# Mutating a nanobody against a bacterial acyltransferase

The target was a bacterial acyltransferase, or possibly one domain of it, and the binder was a 114-residue nanobody.

Target sequence: MVKIRNCVRLVAIFVRYLILTKIYGMEISRTARISFGAKLDKTNPKGIHIGKESFIASGAIILSHDFSRNIHAETYIGTQCFIGVNAVVMCGVRIGDNCVIGAGAIVTKDIPSNCMVVGNPARIIREGINTIKFGQLVNTK

Starting nanobody: QVQLVESGGGLVQAEGSLRLSCLVSGDISGAYVLGWYRQAPGKQREFVARIYYDGGTDYADSVRGRFTISKDNSKKTLYLQMGSLQPEDTAVYYCRLLAYETYWGQGTQVTVSS

This is the structural model for those sequences.
């Protein structure tokens, strides 16, 4: 029974990927994982850019428009990033490679590569971190 | 535009102490990390210490226990308290701010005589 449920889930994941990339026109790497509970901006979907082997957790919100200022912009998430549960990436933010965005973080400014950020507004609490696929931390000091 | 201005360098005898200051000016409302690096003649610039928003710190092994990094947010100033100085600590010391771009100060010379 576990294998049948896994097959259905994999098909659903692939169909959603096609909808996001082919119908909405989002730029999402084939190797990125987008949780079903993640919310990607459908008002300016072509402004969404998600790199290889990045993970967008449930409840995370990735914005590429700002309704209050009537702005559409390009929002980038680099390679091997982890975007935590219920985090928000604001319109026009660029997140570098190998970043970990903590649960509930509100990212209002660009984040350099290899950093862990938390809080609202998000602040860097570690630099020089290393991640592998899906933003999993590896041992570094 | 961010600007960093170091001060407090100079000549000091071995086993002496010195405190470096770095005045940070400009728009620093985003995510950033402040730190100190140093470059001895003929060598690559190397990490010395850094301080995070939550007060956490990292030190190079060569300075751990002898140097203390701190900041005063009200004065927008980063400090490096250097104790038990040795001739091998002789270098130009640079203040660094890491944001999406990296900003460097002009450097301040520290010379430790034997």
């Amino acid at each position: 029974m576990v294998k049948i449920r896994n097959c259905v889930r994999l098909v659903a994941i692939f169909v959603r990927y096609l909808i996001l990339t082919k119908i909405y026109g989002m730029e999402i790497s084939r190797t990125a994982r987008i949780s079903f509970g993640a919310k990607l901006d459908k008002t300016n979907p072509k402004g969404i850019h998600i790199g290889k082997e990045s993970f967008i957790a449930s409840g995370a919100i990735i914005l590429s428009h700002d309704f209050s200022r009537n702005i559409h912009a390009e929002t980038y998430i680099g390679t091997q990033c982890f975007i935590g549960v219920n985090a928000v990436v604001m319109c026009g933010v660029r997140i570098g490679d190998n970043c970990v965005i903590g649960a509930g973080a509100i990212v209002t400014k660009d984040i350099p590569s290899n950093c862990m950020v938390v809080g609202n507004p998000a602040r860097i609490i570690r630099e020089g971190i290393n991640t592998i696929k899906f933003g999993q931390l590896v041992n570094t000091k | 535009q961010v600007q960093l201005v170091e001060s407090g360098g100079g000549l000091v005898q071995a086993e002496g102490s010195l405190r470096l200051s770095c005045l940070v000016s400009g728009d620093i409302s985003g995510a950033y990390v402040l730190g100190w690096y140093r470059q001895a003649p003929g060598k690559q610039r190397e990490f010395v210490a850094r301080i995070y928003y939550d007060g956490g710190t990292d030190y190079a092994d060569s300075v751990r226990g002898r140097f203390t990094i701190s900041k005063d947010n009200s004065k927008k100033t980063l400090y490096l308290q250097m104790g038990s100085l040795q001739p091998e600590d002789t270098a130009v010391y640079y203040c660094r701010l890491l944001a999406y771009e990296t900003y460097w100060g002009q450097g301040t010379q520290v010379t430790v005589s034997s």

The site on the target combined a strand, running from R123 to E127, with nearby loop residues including R94, K109, D110 and P112. Numbering is sequential along each chain and follows no antibody scheme. All structures and binding outcomes here were computed, and none was measured.

In the starting model, the nanobody's CDR1 placed A31 and V33 against target I124, while the G30 backbone hydrogen-bonded to target R123. In CDR2, Y52 lay along the strand and Y53 rested against target R123. Binder R50 and R96 both formed salt bridges with target E127, and CDR3 reached the loops through L98 and Y100.

Each round mutated the best design so far, called the reference.

## Round 1: G30N/Y52V/L98Y

With G30N/Y52V/L98Y, predicted binding came out much weaker than for the reference. Binder Y52 had covered target I125, R126 and E127 and hydrogen-bonded to the E127 backbone, while L98 had sat against target P112 and E127. Valine cannot supply that side-chain bond, but the variant had no reliable pose, and any of the three mutations could have contributed.

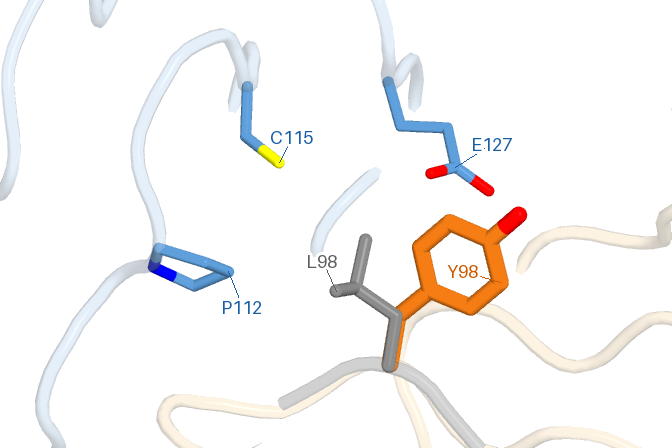
L98Y laid onto the earlier pose near target P112, C115 and E127, with the old side chain gray, the new one orange and target residues blue. In every panel, a dashed line is a polar contact in that particular model; some don't hold up in repeat predictions, and the text doesn't count them.

## Round 2: Y52L/Y53F

Y52L/Y53F sent predicted binding sharply downward. Phenylalanine preserved the ring that had met target R123, whereas leucine removed both ring and hydroxyl from binder position 52. The complex could not be modelled with confidence, so hydrophobic bulk alone may have been insufficient along this strand.

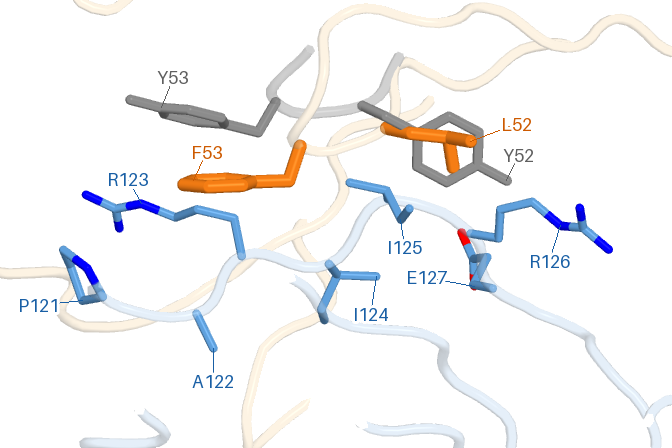
Y52L/Y53F laid onto the earlier pose, beside target P121 through E127.

## Round 3: G30W/Y100M

Computed affinity after G30W/Y100M was greatly reduced. Tryptophan added a large ring where the binder's backbone had bonded to target R123, and methionine replaced the aromatic face against target R94 and D110. Crowding and poorer packing were both plausible, but no dependable pose emerged to distinguish them.

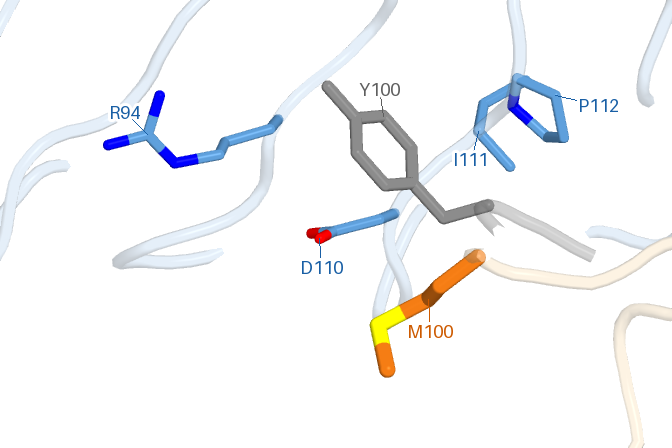
Y100M with target R94, D110, I111 and P112.

## Round 4: Y52Q/Y100S

With Y52Q/Y100S, the binder was expected to hold the target less avidly. Glutamine and serine can form hydrogen bonds, but they lack the broad surfaces that the tyrosines had offered to the target's strand and loops. The variant's placement was uncertain, and the starting design remained the reference.

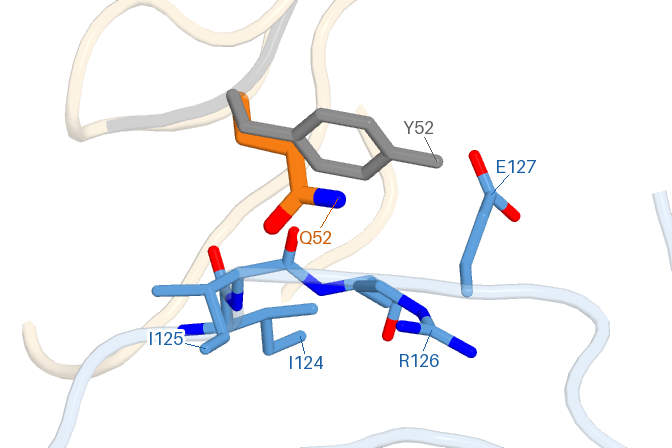
Y52Q laid onto the earlier pose, beside target I124 through E127.

## Round 5: Y32F/Y53D/Y100F

Carrying Y32F/Y53D/Y100F, the binder was predicted to bind better than the reference, and it took over that role. In a shifted pose, F32 nestled among target K109, I111, V117, A122 and I124, whereas tyrosine had only grazed I124. Losing a hydroxyl plausibly suited this largely nonpolar patch. Binder D53 left target R123 for a salt bridge with K109, and F100 added target I95 and G96 to its contacts with R94 and D110.

Elsewhere, binder Y37 gained a hydrogen bond to target E127, while A31 and V33 lost their packing against target I124. No single mutation could be credited with the gain.

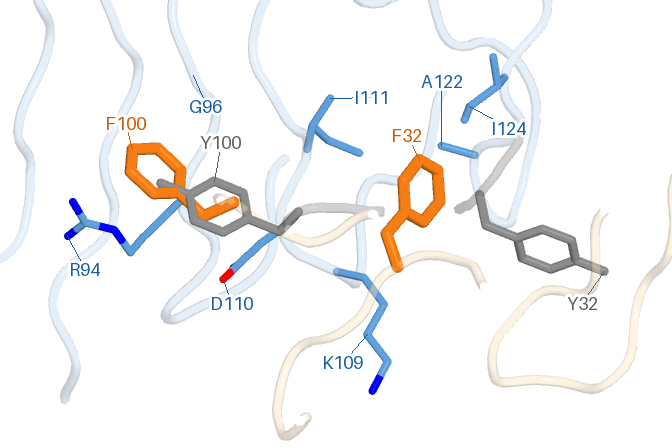
Y100F and Y32F with target R94, G96, K109, D110, I111, A122 and I124.

## Round 6: G30S/D54A

Compared with the new reference, the binder carrying G30S/D54A showed a large loss of predicted affinity. Binder G30 had only brushed target K109 and D110, but D54 had formed a salt bridge with target R123. Removing that charge may have been costly in this setting, though there was no trustworthy pose to confirm it.

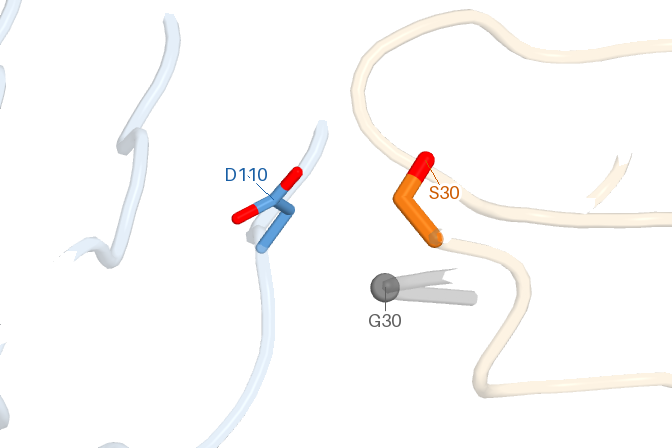
G30S laid onto the earlier pose, near target D110.

## Round 7: G30S/F32Y/D54A

With G30S/F32Y/D54A, modelled binding came out weaker than for the reference. The pose shifted, and binder Y32 kept only a faint contact with target I124 out of the patch that F32 had occupied. A54 lay against target R123 without a salt bridge, and S30 stayed at the margin of target K109 and D110. The loss was milder than in round 6, which differed only in having F32, so tyrosine was apparently no liability in this combination.

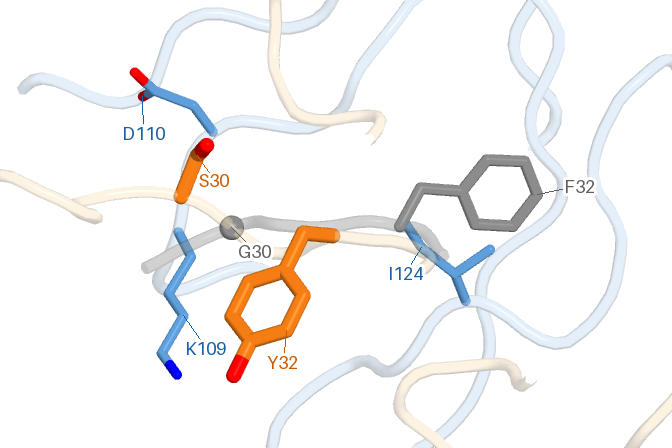
F32Y and G30S near target K109, D110 and I124, with the old binder laid onto the new pose.

## Round 8: G30S/D58P

For G30S/D58P, the direction of predicted binding was steeply downward. Both binder positions had been peripheral, G30 near target K109 and D110, and D58 near target I124. The variant found no convincing pose, and such light contacts did not explain so large a loss.

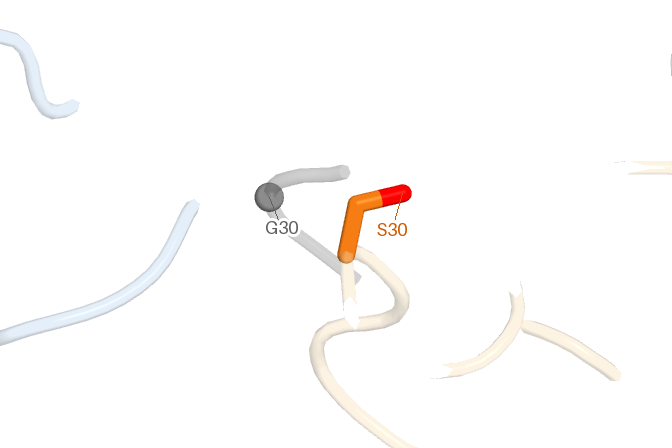
G30S laid onto the earlier pose, with no target residue close enough to draw.

## Round 9: Y52W/D53T/D54G

Predicted affinity after Y52W/D53T/D54G was strongly reduced. The mutations removed the acids paired with target K109 and R123, along with the tyrosine that hydrogen-bonded to the target I124 backbone in the reference. No clear binding geometry emerged, perhaps because CDR2 had lost several polar anchors at once.

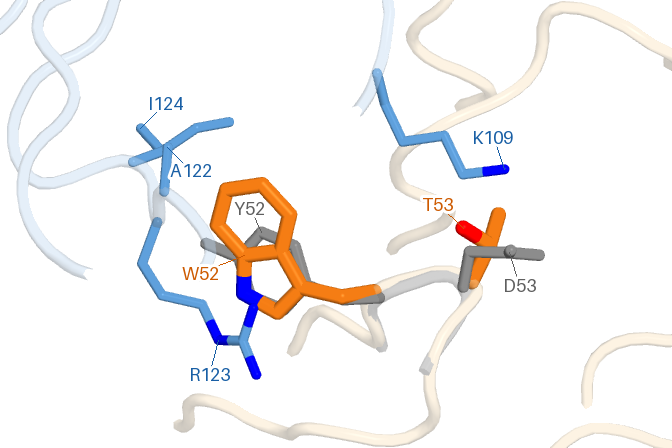
Y52W/D53T laid onto the earlier pose, near target K109, A122, R123 and I124.

## Round 10: D53E/A99K

With D53E/A99K, the binder was predicted to engage the target less avidly. Glutamate kept the negative charge, yet in a shifted pose it lay against target R123 and the salt bridge to K109 was gone. Binder K99 merely skimmed target P112 and formed no ion pair with D110, which alanine had lightly touched. F32 also lost its packing with target K109, I111 and V117. Conserving a charge had not conserved its interaction.

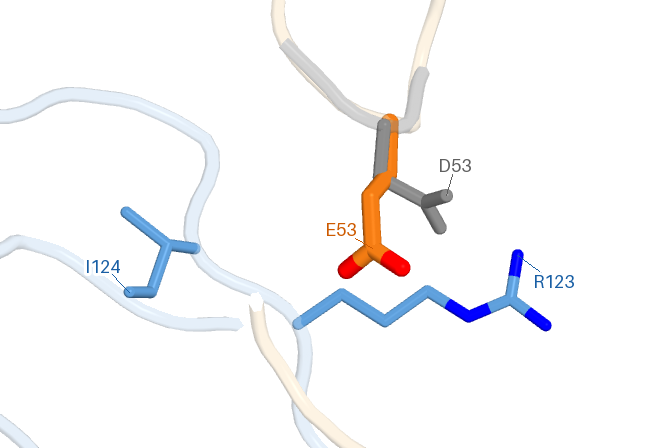
D53E near target R123 and I124, with the old binder laid onto the new pose.

## Round 11: F32M/F100E

Carrying F32M/F100E, the binder was computed to bind far worse than the reference. Flexible methionine replaced the ring beside target I111 and V117, and glutamate replaced the ring against target R94, I95, G96 and D110. An acid might pair with R94, but it also risks repulsion from D110 and is costly to bury. Without a reliable pose, these remained inferences.

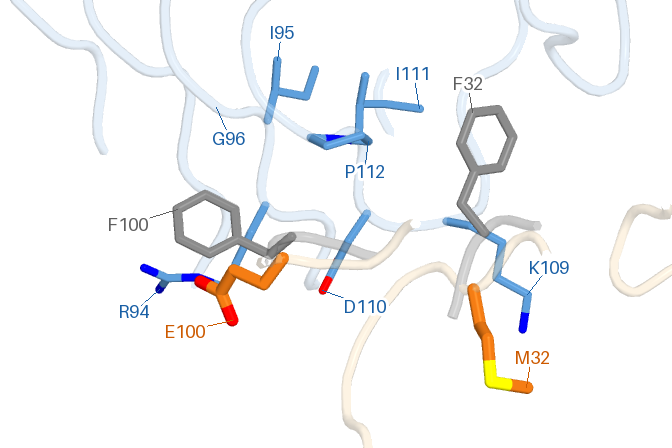
F32M/F100E laid onto the earlier pose, near target R94 through G96 and K109 through P112.

## Round 12: Y52E/L98V

Relative to the reference, Y52E/L98V brought a large loss of computed affinity. Binder Y52 had leaned on target R123 and bonded to the I124 backbone, while L98 had met target P112. A negative charge was probably a poor substitute for the ring, and valine may have been too short, although the variant could not be placed with confidence.

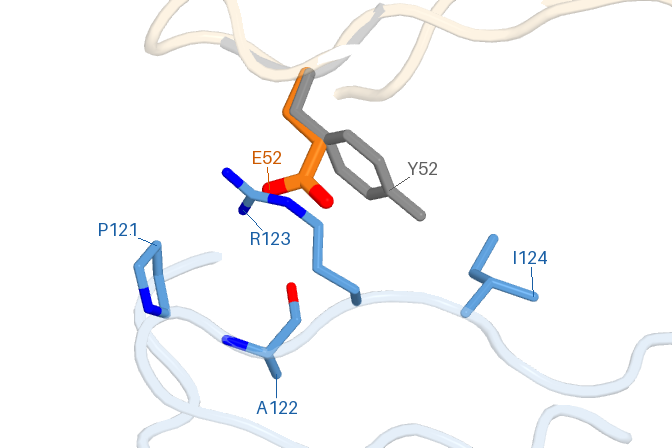
Y52E laid onto the earlier pose, beside target P121 through I124.

## Round 13: A31E/D53Y

With A31E/D53Y, predicted binding came out far weaker than for the reference. Restoring tyrosine removed the binder's salt bridge to target K109. Position 31 had lightly touched that same lysine, but an acid there apparently did not compensate, and the pose was unresolved.

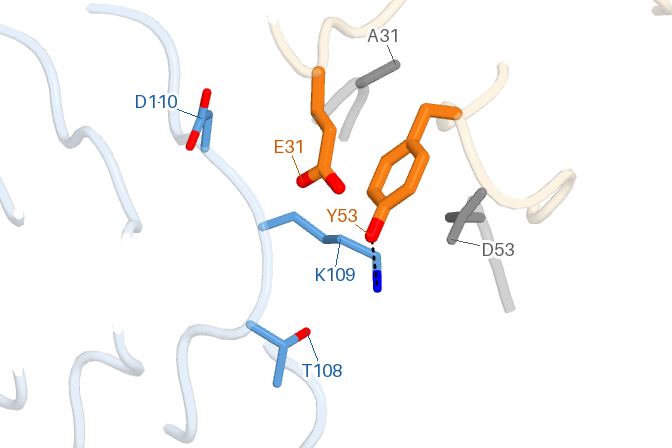
A31E/D53Y with target T108, K109 and D110.

## Round 14: F32Y/A99S

F32Y/A99S moved predicted binding sharply downward. Each mutation added a hydroxyl, one in the largely nonpolar patch around target I111, the other at the edge of target D110, I111 and P112. Burying polar groups may have disfavored the reference pose, and no credible alternative appeared. Round 7, however, argued against a general penalty for binder Y32.

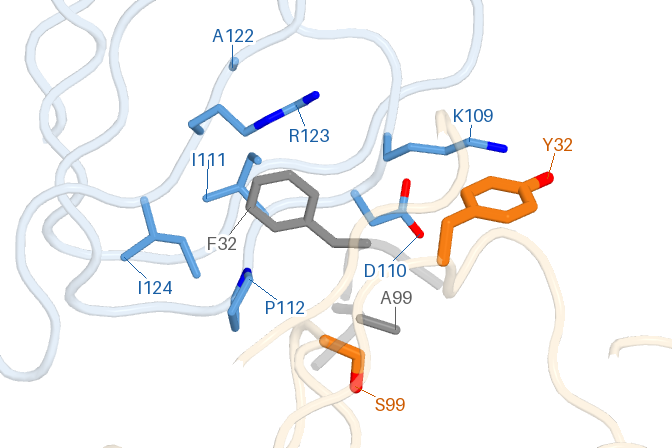
F32Y/A99S laid onto the earlier pose, near target K109 through P112 and A122 through I124.

## Round 15: D54A/D58P

Predicted affinity after D54A/D58P was improved, and this variant became the reference. Binder A54 gave up the salt bridge to target R123 for glancing contacts with R123, I124 and I125, while P58 made no consistent contact.

The pose shifted as well. Binder F32 withdrew from target K109, I111 and V117, but A31 gained a backbone-to-backbone hydrogen bond with target D110, and both A31 and V33 settled against target I124. The benefit thus seemed indirect, perhaps arising from the shape of CDR2. Each mutation had earlier been part of a losing combination with G30S, showing how much context mattered.

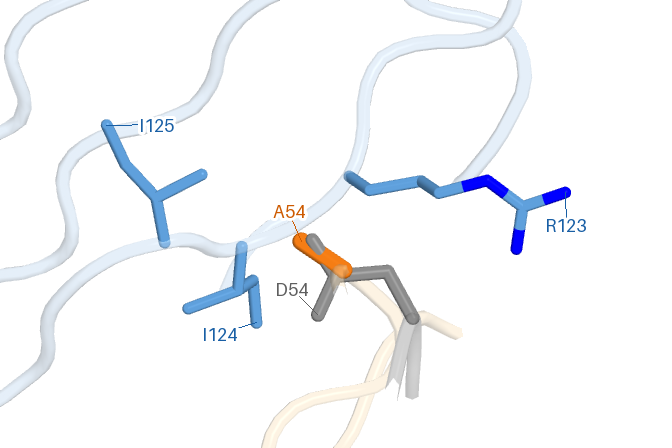
D54A near target R123, I124 and I125, with the old binder laid onto the new pose.

## Round 16: G30S/D53S

With G30S/D53S, the binder was expected to bind much less avidly than the new reference. S30 only brushed target K109, and S53 made light contact with target R123 and I124, while binder V33 gained packing against target E127. These small changes did not account for the loss. D53 had hardly touched target R123, but its charge may have attracted the arginine from a distance.

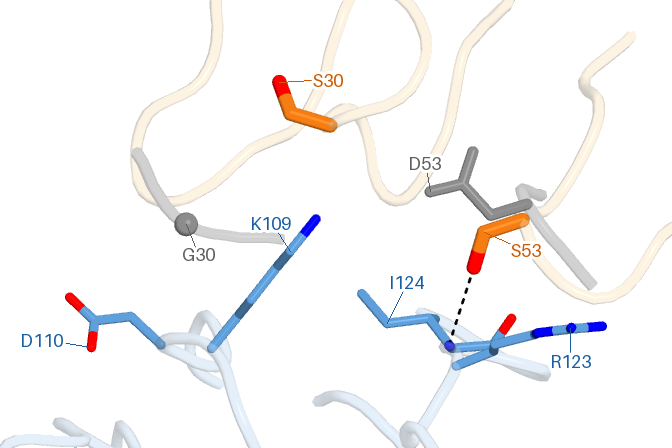
D53S and G30S with target K109, D110, R123 and I124.

## Round 17: G30R/Y52H

Carrying G30R/Y52H, the binder was predicted to bind much worse than the reference. Y52 had stretched across target I124 through E127 and bonded to the E127 backbone, a reach that histidine probably could not match. Arginine added bulk and positive charge near both K109 and D110 of the target. No dependable pose was available to separate these effects.

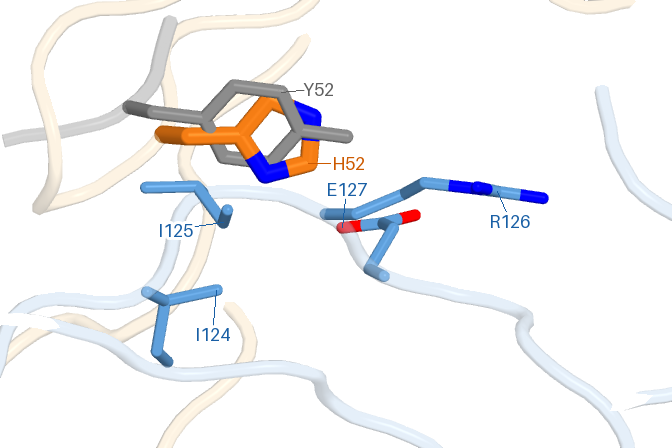
Y52H laid onto the earlier pose, beside target I124 through E127.

## Round 18: G30S/F32Y

Compared with the reference, the binder carrying G30S/F32Y showed a gain in predicted affinity, and both mutations were kept. S30 rested against target D110, which glycine had only grazed, and binder V33 gained contact with target E127. Position 32 touched target I124 lightly both before and after. With its ring already out of the nonpolar patch, a hydroxyl was presumably easy to accommodate.

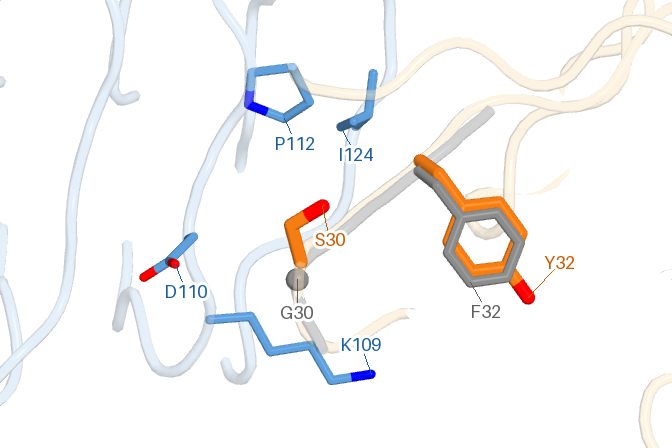
G30S/F32Y with target K109, D110, P112 and I124.

## The final design

The round 18 variant was the best overall, with a confidently modelled interface and far better predicted binding than the start. It carried G30S/Y53D/D54A/D58P/Y100F, position 32 having returned to tyrosine.

Final nanobody: QVQLVESGGGLVQAEGSLRLSCLVSGDISSAYVLGWYRQAPGKQREFVARIYDAGGTPYADSVRGRFTISKDNSKKTLYLQMGSLQPEDTAVYYCRLLAFETYWGQGTQVTVSS

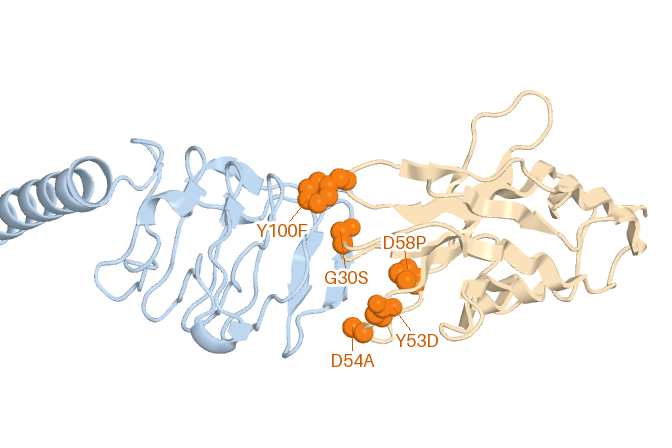
The whole final complex, with the target pale blue, the binder pale orange and side chains that differ from the start as orange spheres.

## What this target wants from a binder

Along the target's strand, the predictions favored a tyrosine at binder position 52, spanning target I124 through E127 and hydrogen-bonding to the backbone. Target E127 was also held by salt bridges from binder R50 and R96, neither of which was varied, and flanked by nonpolar V33 and L98. Small binder residues A31 and V33 covered target I124, and aspartate at position 53 formed a salt bridge with target R123 in the final model.

At the loops, the favored design laid F100 against target R94, G96, D110, I111 and P112, while binder S30 and the A31 backbone met target D110. Serine at 30 and the choice of ring at 32 depended on the surrounding sequence. Binder P58 mattered despite its lack of steady contact, since it alone separated the final design from the losing variant of round 7.

The predictions disfavored every variant that replaced binder Y52 or L98, removed the ring at 100, exchanged D53 once it was present, or put a bulky residue at 30. Because those mutations always came with others, they are best treated as changes to avoid first, with their individual costs still unknown.